The starting design is an antibody Fv modelled against a BON domain-containing protein from Pyxidicoccus. Its heavy chain (HC) lies across the target's β-strands and reaches a neighbouring helix, while its light chain (LC) meets that helix and the nearby loops.

Target sequence, possibly a single domain of the protein: MLPQHRVGRLRQLLATDPRTNLLDVQLRITGNRVFIAGRVESDSLRAAVEQVVREALPPEMQVVNNLSVTAYVP

Starting design: VH: EVQLEESGPELVKPGASVKISCKASGYTFNDLDINWLRQKPGQGLEWIGWVFNSFTLYNEKFKDKATLTADTSSSIVYMHLSSLTSDDNAVYFCTRNDQETDKYYWGEGTLLTVSS VL: DILMTQTPLSLPVSLGDQASISCRSSQSVEDAEGDNNLEWYLQKPGQSPTLLIYKASNRASGVPDRFSGSGSGTDFTLKISRVEAEDLGVYYCFQEGDDSHTFGAGTKLEVK

Numbering runs sequentially along each chain. Binder residues carry an HC or LC label, and unlabelled residues belong to the target. All structures and effects described here come from computation, not from experiment.

At the outset, HC Trp50, HC Phe52 and HC Phe55 of CDR-H2 gather around target Phe35, and HC Asp33 pairs with Arg28. In CDR-H3, HC Gln99 hydrogen-bonds to the Ile29 backbone and HC Glu100 pairs with Arg11. Acidic CDR-L1 residues surround Arg6, and LC Asp99 of CDR-L3 forms a salt bridge with Arg33.

The first variant, HC Ser54→Glu/LC Val29→Leu/LC Glu33→Met, is predicted to bind more tightly than the starting design. LC Met33 gives up the glutamate's salt bridges to Arg6 and Arg9 and lies against Arg6, Pro58 and Met61, a partly nonpolar patch that plausibly suits methionine. HC Glu54 keeps the hydrogen bond to Asn66 and adds packing there, while LC Leu29 makes no stable target contact. All three substitutions are carried forward as the current lead.

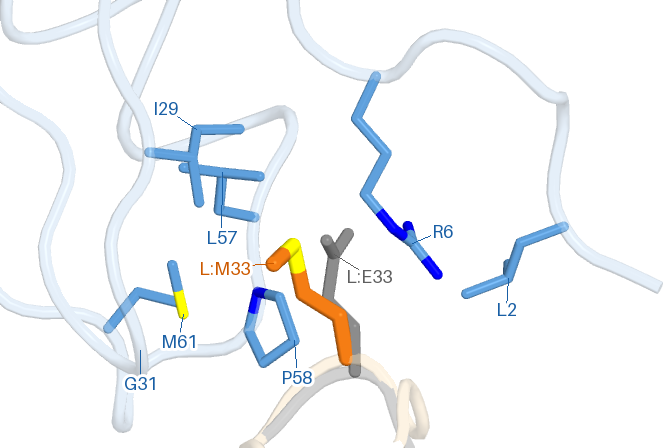
LC Glu33→Met beside target Arg6, Pro58 and Met61, with the old side chain gray, the new one orange and target residues blue. The close-ups each come from a single predicted structure, whose polar contacts are dashed; the description keeps to bonds found in a majority of the models.

HC Phe52→Leu/LC Asp31→Phe is expected to reduce affinity relative to the current lead. The HC Phe52 ring spans Gln26, Leu27, Arg28, Phe35 and Ala37, whereas leucine reaches only Gln26 and Ala37. LC Phe31 gains packing against Gly31 and Asn32, apparently too little to offset the lost coverage of the strands.

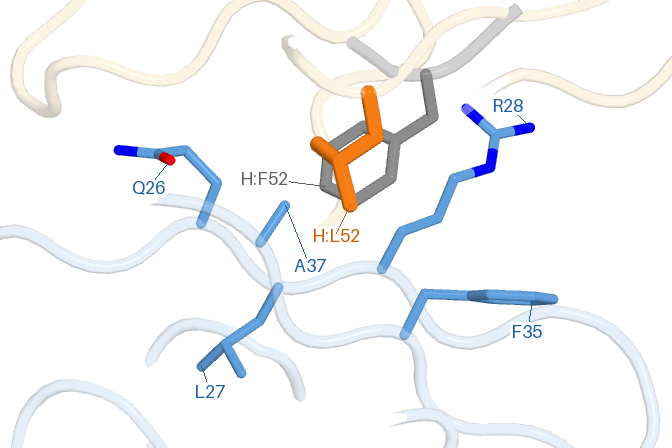
HC Phe52→Leu with target Gln26, Leu27, Arg28, Phe35 and Ala37.

With HC Asn53→Val/HC Asp102→Tyr/LC Met33→Asp, the Fv is predicted to bind more weakly. LC Asp33 forms a salt bridge with Arg6 but leaves Pro58 and Met61. HC Val53 trades a hydrogen bond to Gln26 for contact with Ala37, and HC Tyr102 rests on His5 without the aspartate's hydrogen bond. Any of these losses could contribute.

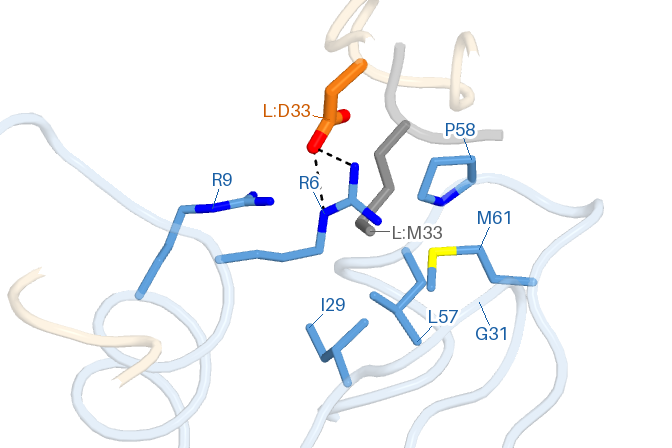
LC Met33→Asp with target Arg6, Arg9, Pro58 and Met61.

HC Leu57→Arg/LC His101→Tyr is expected to enhance affinity and becomes the current lead. Both original residues only graze the target. In CDR-L3, LC Tyr101 now packs against Thr30 and hydrogen-bonds to Arg28 and Thr30, while HC Arg57 lies against Phe35. The longer side chains appear to close gaps, although their separate contributions are unknown.

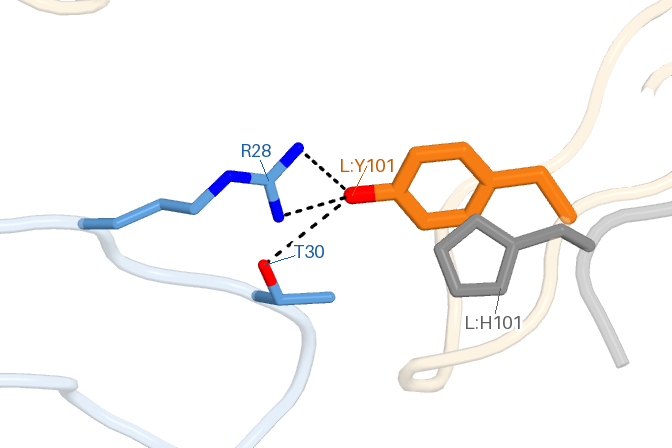
LC His101→Tyr with target Arg28 and Thr30.

Predicted affinity is essentially unchanged by HC Asn53→Gln/HC Asp102→Arg, and the current lead stays. HC Gln53 settles against Gln26 and Ala37, which asparagine hardly reaches, but HC Arg102 leaves His5 and only brushes Gln4. The gain and the loss may cancel.

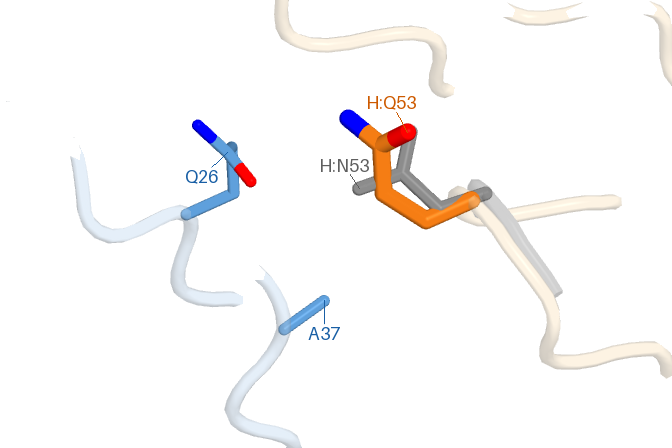
HC Asn53→Gln with target Gln26 and Ala37.

HC Phe29→Tyr/HC Asn30→Thr/HC Glu100→Asp is also predicted to bind about as tightly as the current lead and is not retained. In CDR-H1, HC Tyr29 lies on Arg11 as phenylalanine does, and HC Thr30 adds a hydrogen bond to Gln26. The shorter HC Asp100 loses Val7 but keeps the Arg11 salt bridge, so the chemistry facing the helix is largely conserved.

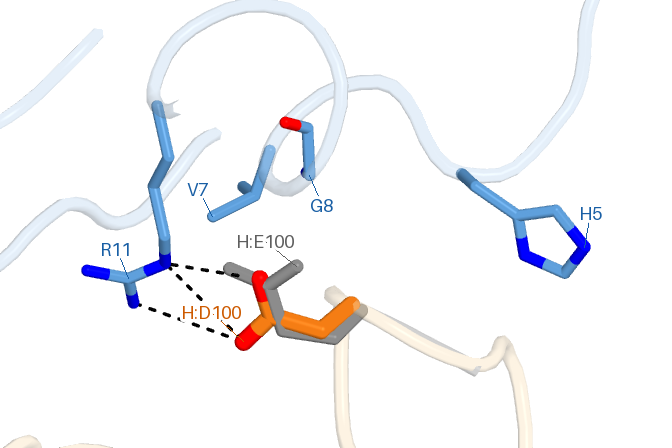
HC Glu100→Asp with target His5, Val7, Gly8 and Arg11.

For HC Phe29→Tyr/LC Met33→Asp, the prediction is weaker binding. HC Tyr29 again preserves the Arg11 contact and is tolerated in the preceding variant, which points to LC Asp33 as the likelier cause. The aspartate pairs with Arg6 and touches Pro58 but misses Met61, suggesting that nonpolar coverage here is worth more than another salt bridge.

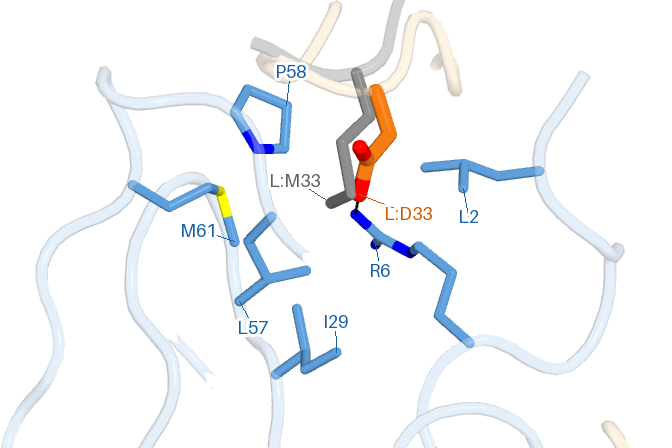
LC Met33→Asp with target Arg6, Leu57, Pro58 and Met61.

HC Glu54→Ser/HC Arg57→Leu/LC Met33→Glu restores three starting residues and is expected to reduce affinity. HC Ser54 hydrogen-bonds to Asn66, but HC Leu57 no longer reaches Phe35, and LC Glu33 exchanges the Met61 contact for a salt bridge with Arg6. The polar gains do not seem to repay the lost packing.

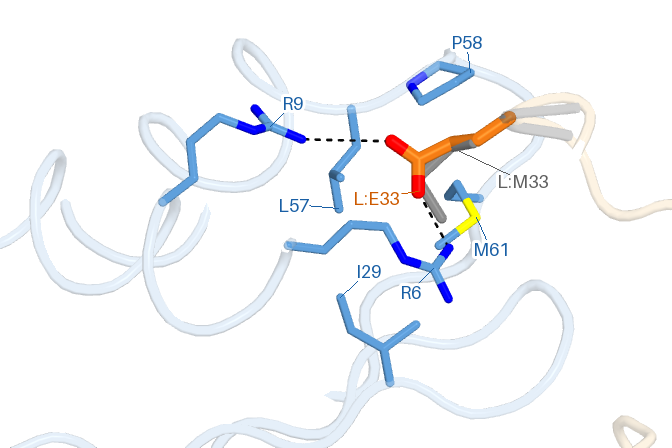
LC Met33→Glu with target Arg6, Arg9, Pro58 and Met61.

The LC Met33→Glu/LC Asp99→Ser variant is predicted to bind more weakly. LC Glu33 pairs with Arg6 and Arg9 yet again loses Met61. LC Ser99 gives up both packing and the salt bridge with Arg33, which now sits near the like charge of HC Arg57. Either substitution could account for the decline.

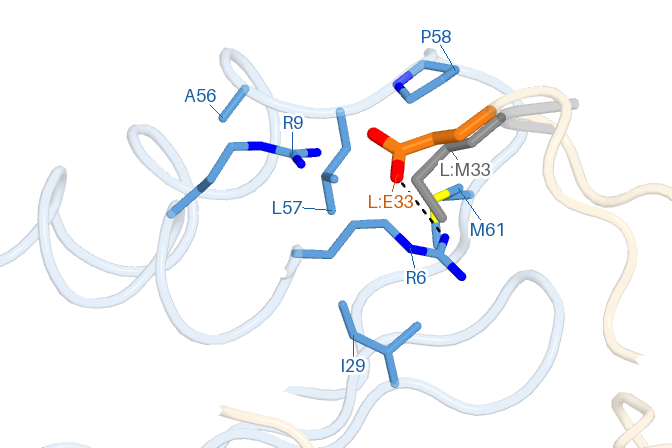
LC Met33→Glu with target Arg6, Arg9, Ala56, Pro58 and Met61.

Little change in affinity is expected from HC Phe55→Leu/LC Asp98→Gly/LC Tyr101→Phe, and the current lead is kept. HC Leu55 holds Phe35 and Asn66 but loses Val64, and LC Gly98, like the aspartate, only skims Thr30. LC Phe101 still packs against Thr30 without the tyrosine's hydrogen bonds, so the ring may matter more than its hydroxyl.

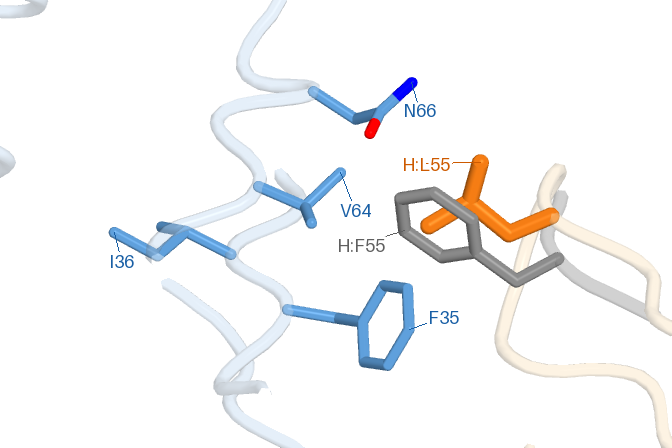
HC Phe55→Leu with target Phe35, Val64 and Asn66.

HC Asn53→Val/HC Asp102→Asn/LC Ser100→Thr is predicted to bind more tightly and takes over as the current lead. HC Val53 places a compact nonpolar group against Gln26 and Ala37. HC Asn102 moves from His5 to Gln4 and hydrogen-bonds to its backbone, perhaps because an amide can donate where a carboxylate cannot. LC Thr100 has no persistent target contact, and elsewhere HC Asp31 gains a salt bridge with Arg11. The earlier decline with HC Val53 may therefore reflect the substitutions that accompanied it.

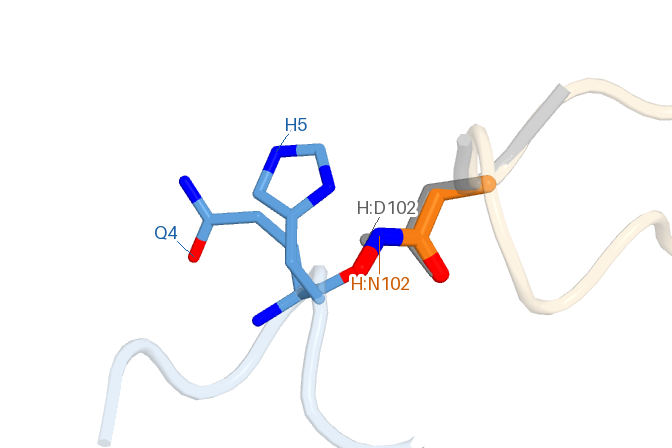
HC Asp102→Asn with target Gln4 and His5.

Together, HC Phe55→Thr/LC Ala32→Ser/LC Asp35→Lys are expected to reduce affinity. LC Lys35 replaces a salt bridge to Arg6 with a probably repulsive positive charge. LC Ser32 adds a hydrogen bond to Asn32 but loses alanine's contact with Pro58 and Met61. HC Thr55 similarly gains a hydrogen bond to Asn66 while losing Val64.

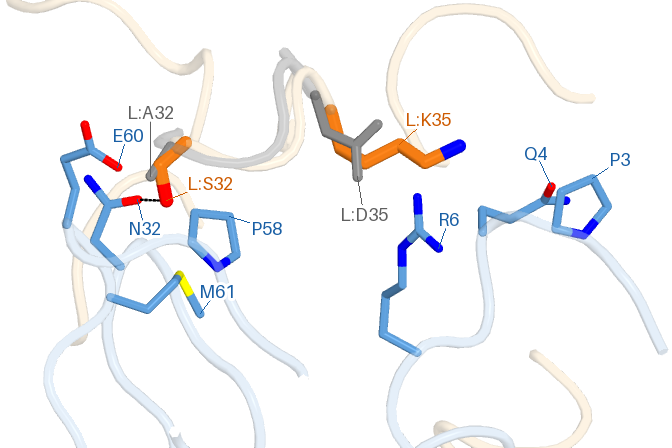
LC Ala32→Ser/LC Asp35→Lys with target Arg6, Asn32, Pro58 and Met61.

HC Phe52→Tyr/LC Asp99→Ser/LC Tyr101→Phe is predicted to bind far more weakly. The variant cannot be placed reliably on the target, so no new contacts explain the result. Each LC substitution appears earlier without so large a drop. The added hydroxyl of HC Tyr52 may fit poorly against the strands, or the combination may be responsible.

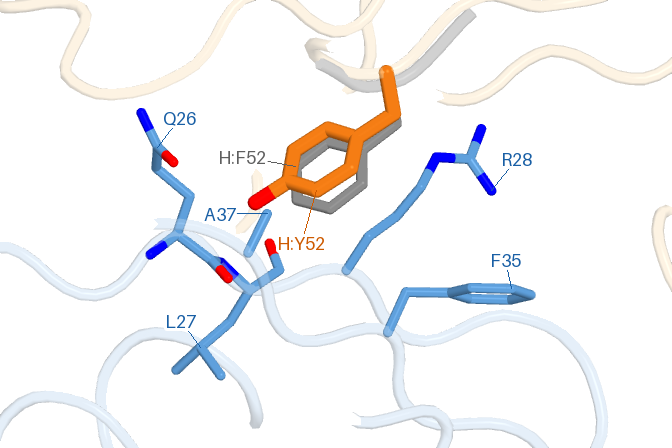
HC Phe52→Tyr, superimposed on the current lead's pose, with target Gln26, Leu27, Arg28, Phe35 and Ala37.

Reduced affinity is expected for HC Glu54→Gln/LC Gly97→Leu. HC Gln54 stays against Asn66 but loses the hydrogen bond to it. LC Leu97 adds bulk with only marginal contact at Gly31 and Asn32. Replacing glycine may reshape CDR-L3, since LC Asp98 gains contacts while LC Tyr101 loses its hydrogen bond to Thr30.

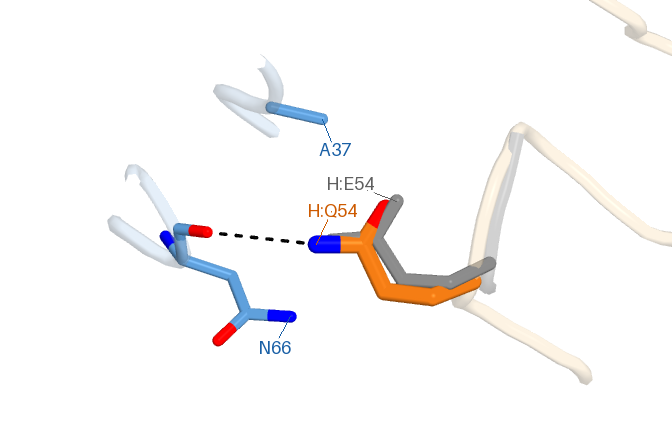
HC Glu54→Gln with target Ala37 and Asn66.

LC Glu96→Asp/LC Asp99→Phe/LC Tyr101→Leu is expected to reduce affinity sharply. LC Phe99 lies against Arg33 and Phe35 but cannot form the salt bridge, and LC Leu101 disengages from Arg28 and Thr30. LC Asp96 remains peripheral, and HC Arg57 loses Phe35. Removing the acid and the ring together probably undermines the hold of CDR-L3.

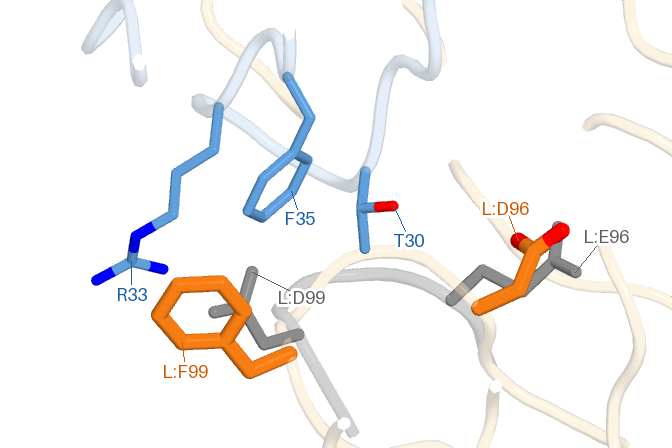
LC Asp99→Phe/LC Glu96→Asp with target Thr30, Arg33 and Phe35.

HC Asp31→Thr/HC Phe55→Val leaves predicted affinity about the same and is not adopted. HC Thr31 loses the Arg11 salt bridge, and HC Val55 keeps Phe35 but not Val64 or Asn66. These contacts may be dispensable, or new packing of HC Phe52 on Ala37 and LC Met33 on Ile29 may compensate.

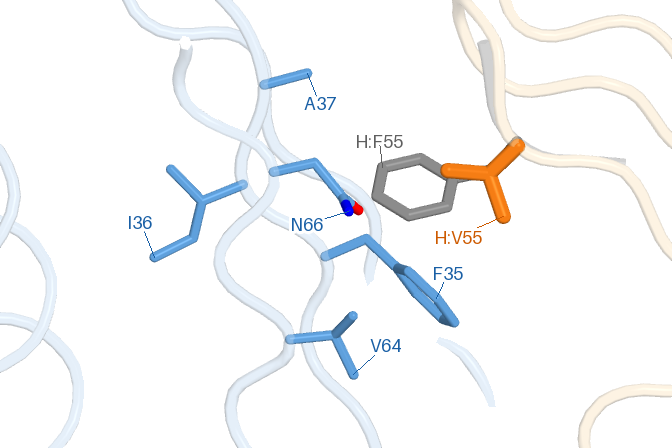
HC Phe55→Val with target Phe35, Ala37, Val64 and Asn66.

The best design overall combines HC Asn53→Val/HC Ser54→Glu/HC Leu57→Arg/HC Asp102→Asn with LC Val29→Leu/LC Glu33→Met/LC Ser100→Thr/LC His101→Tyr. It is predicted to bind far more tightly than the starting design, and its interface is modelled with moderate confidence.

Final design: VH: EVQLEESGPELVKPGASVKISCKASGYTFNDLDINWLRQKPGQGLEWIGWVFVEFTRYNEKFKDKATLTADTSSSIVYMHLSSLTSDDNAVYFCTRNDQETNKYYWGEGTLLTVSS VL: DILMTQTPLSLPVSLGDQASISCRSSQSLEDAMGDNNLEWYLQKPGQSPTLLIYKASNRASGVPDRFSGSGSGTDFTLKISRVEAEDLGVYYCFQEGDDTYTFGAGTKLEVK

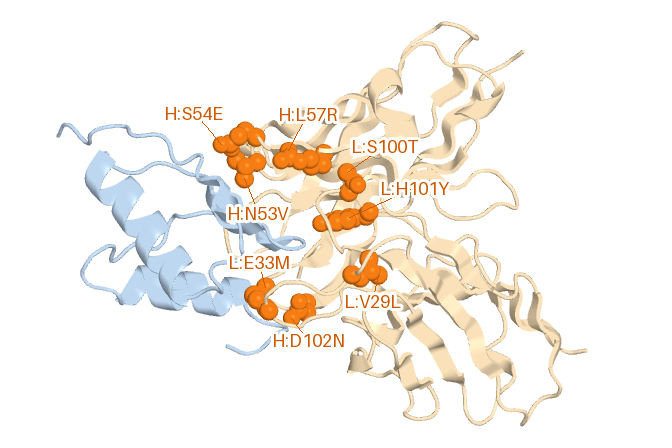
The final complex, with the target pale blue, the binder pale orange and side chains that differ from the start as orange spheres.

The predictions favor a binder that covers the strands around target Phe35 with aromatic and nonpolar side chains, although each positional preference is inferred from combined substitutions. HC Trp50 and HC Phe52 form the centre, flanked by a compact HC Val53, a long HC Arg57 and HC Glu54 hydrogen-bonded to Asn66. Smaller nonpolar residues appear acceptable in place of HC Phe55. On the light chain, the favored features are nonpolar LC Ala32 and LC Met33 over Pro58 and Met61, and an aromatic ring at LC position 101 beside Thr30.

The favored designs also keep acids facing the target's arginines: HC Asp33 at Arg28, HC Glu100 at Arg11, LC Asp35 at Arg6 and LC Asp99 at Arg33. The amides of HC Gln99 and HC Asn102 engage the target backbone. The predictions argue against an acid at LC position 33 despite the nearby arginines, a positive charge at LC position 35, leucine or tyrosine at HC position 52, loss of LC Asp99, and possibly added bulk at LC Gly97.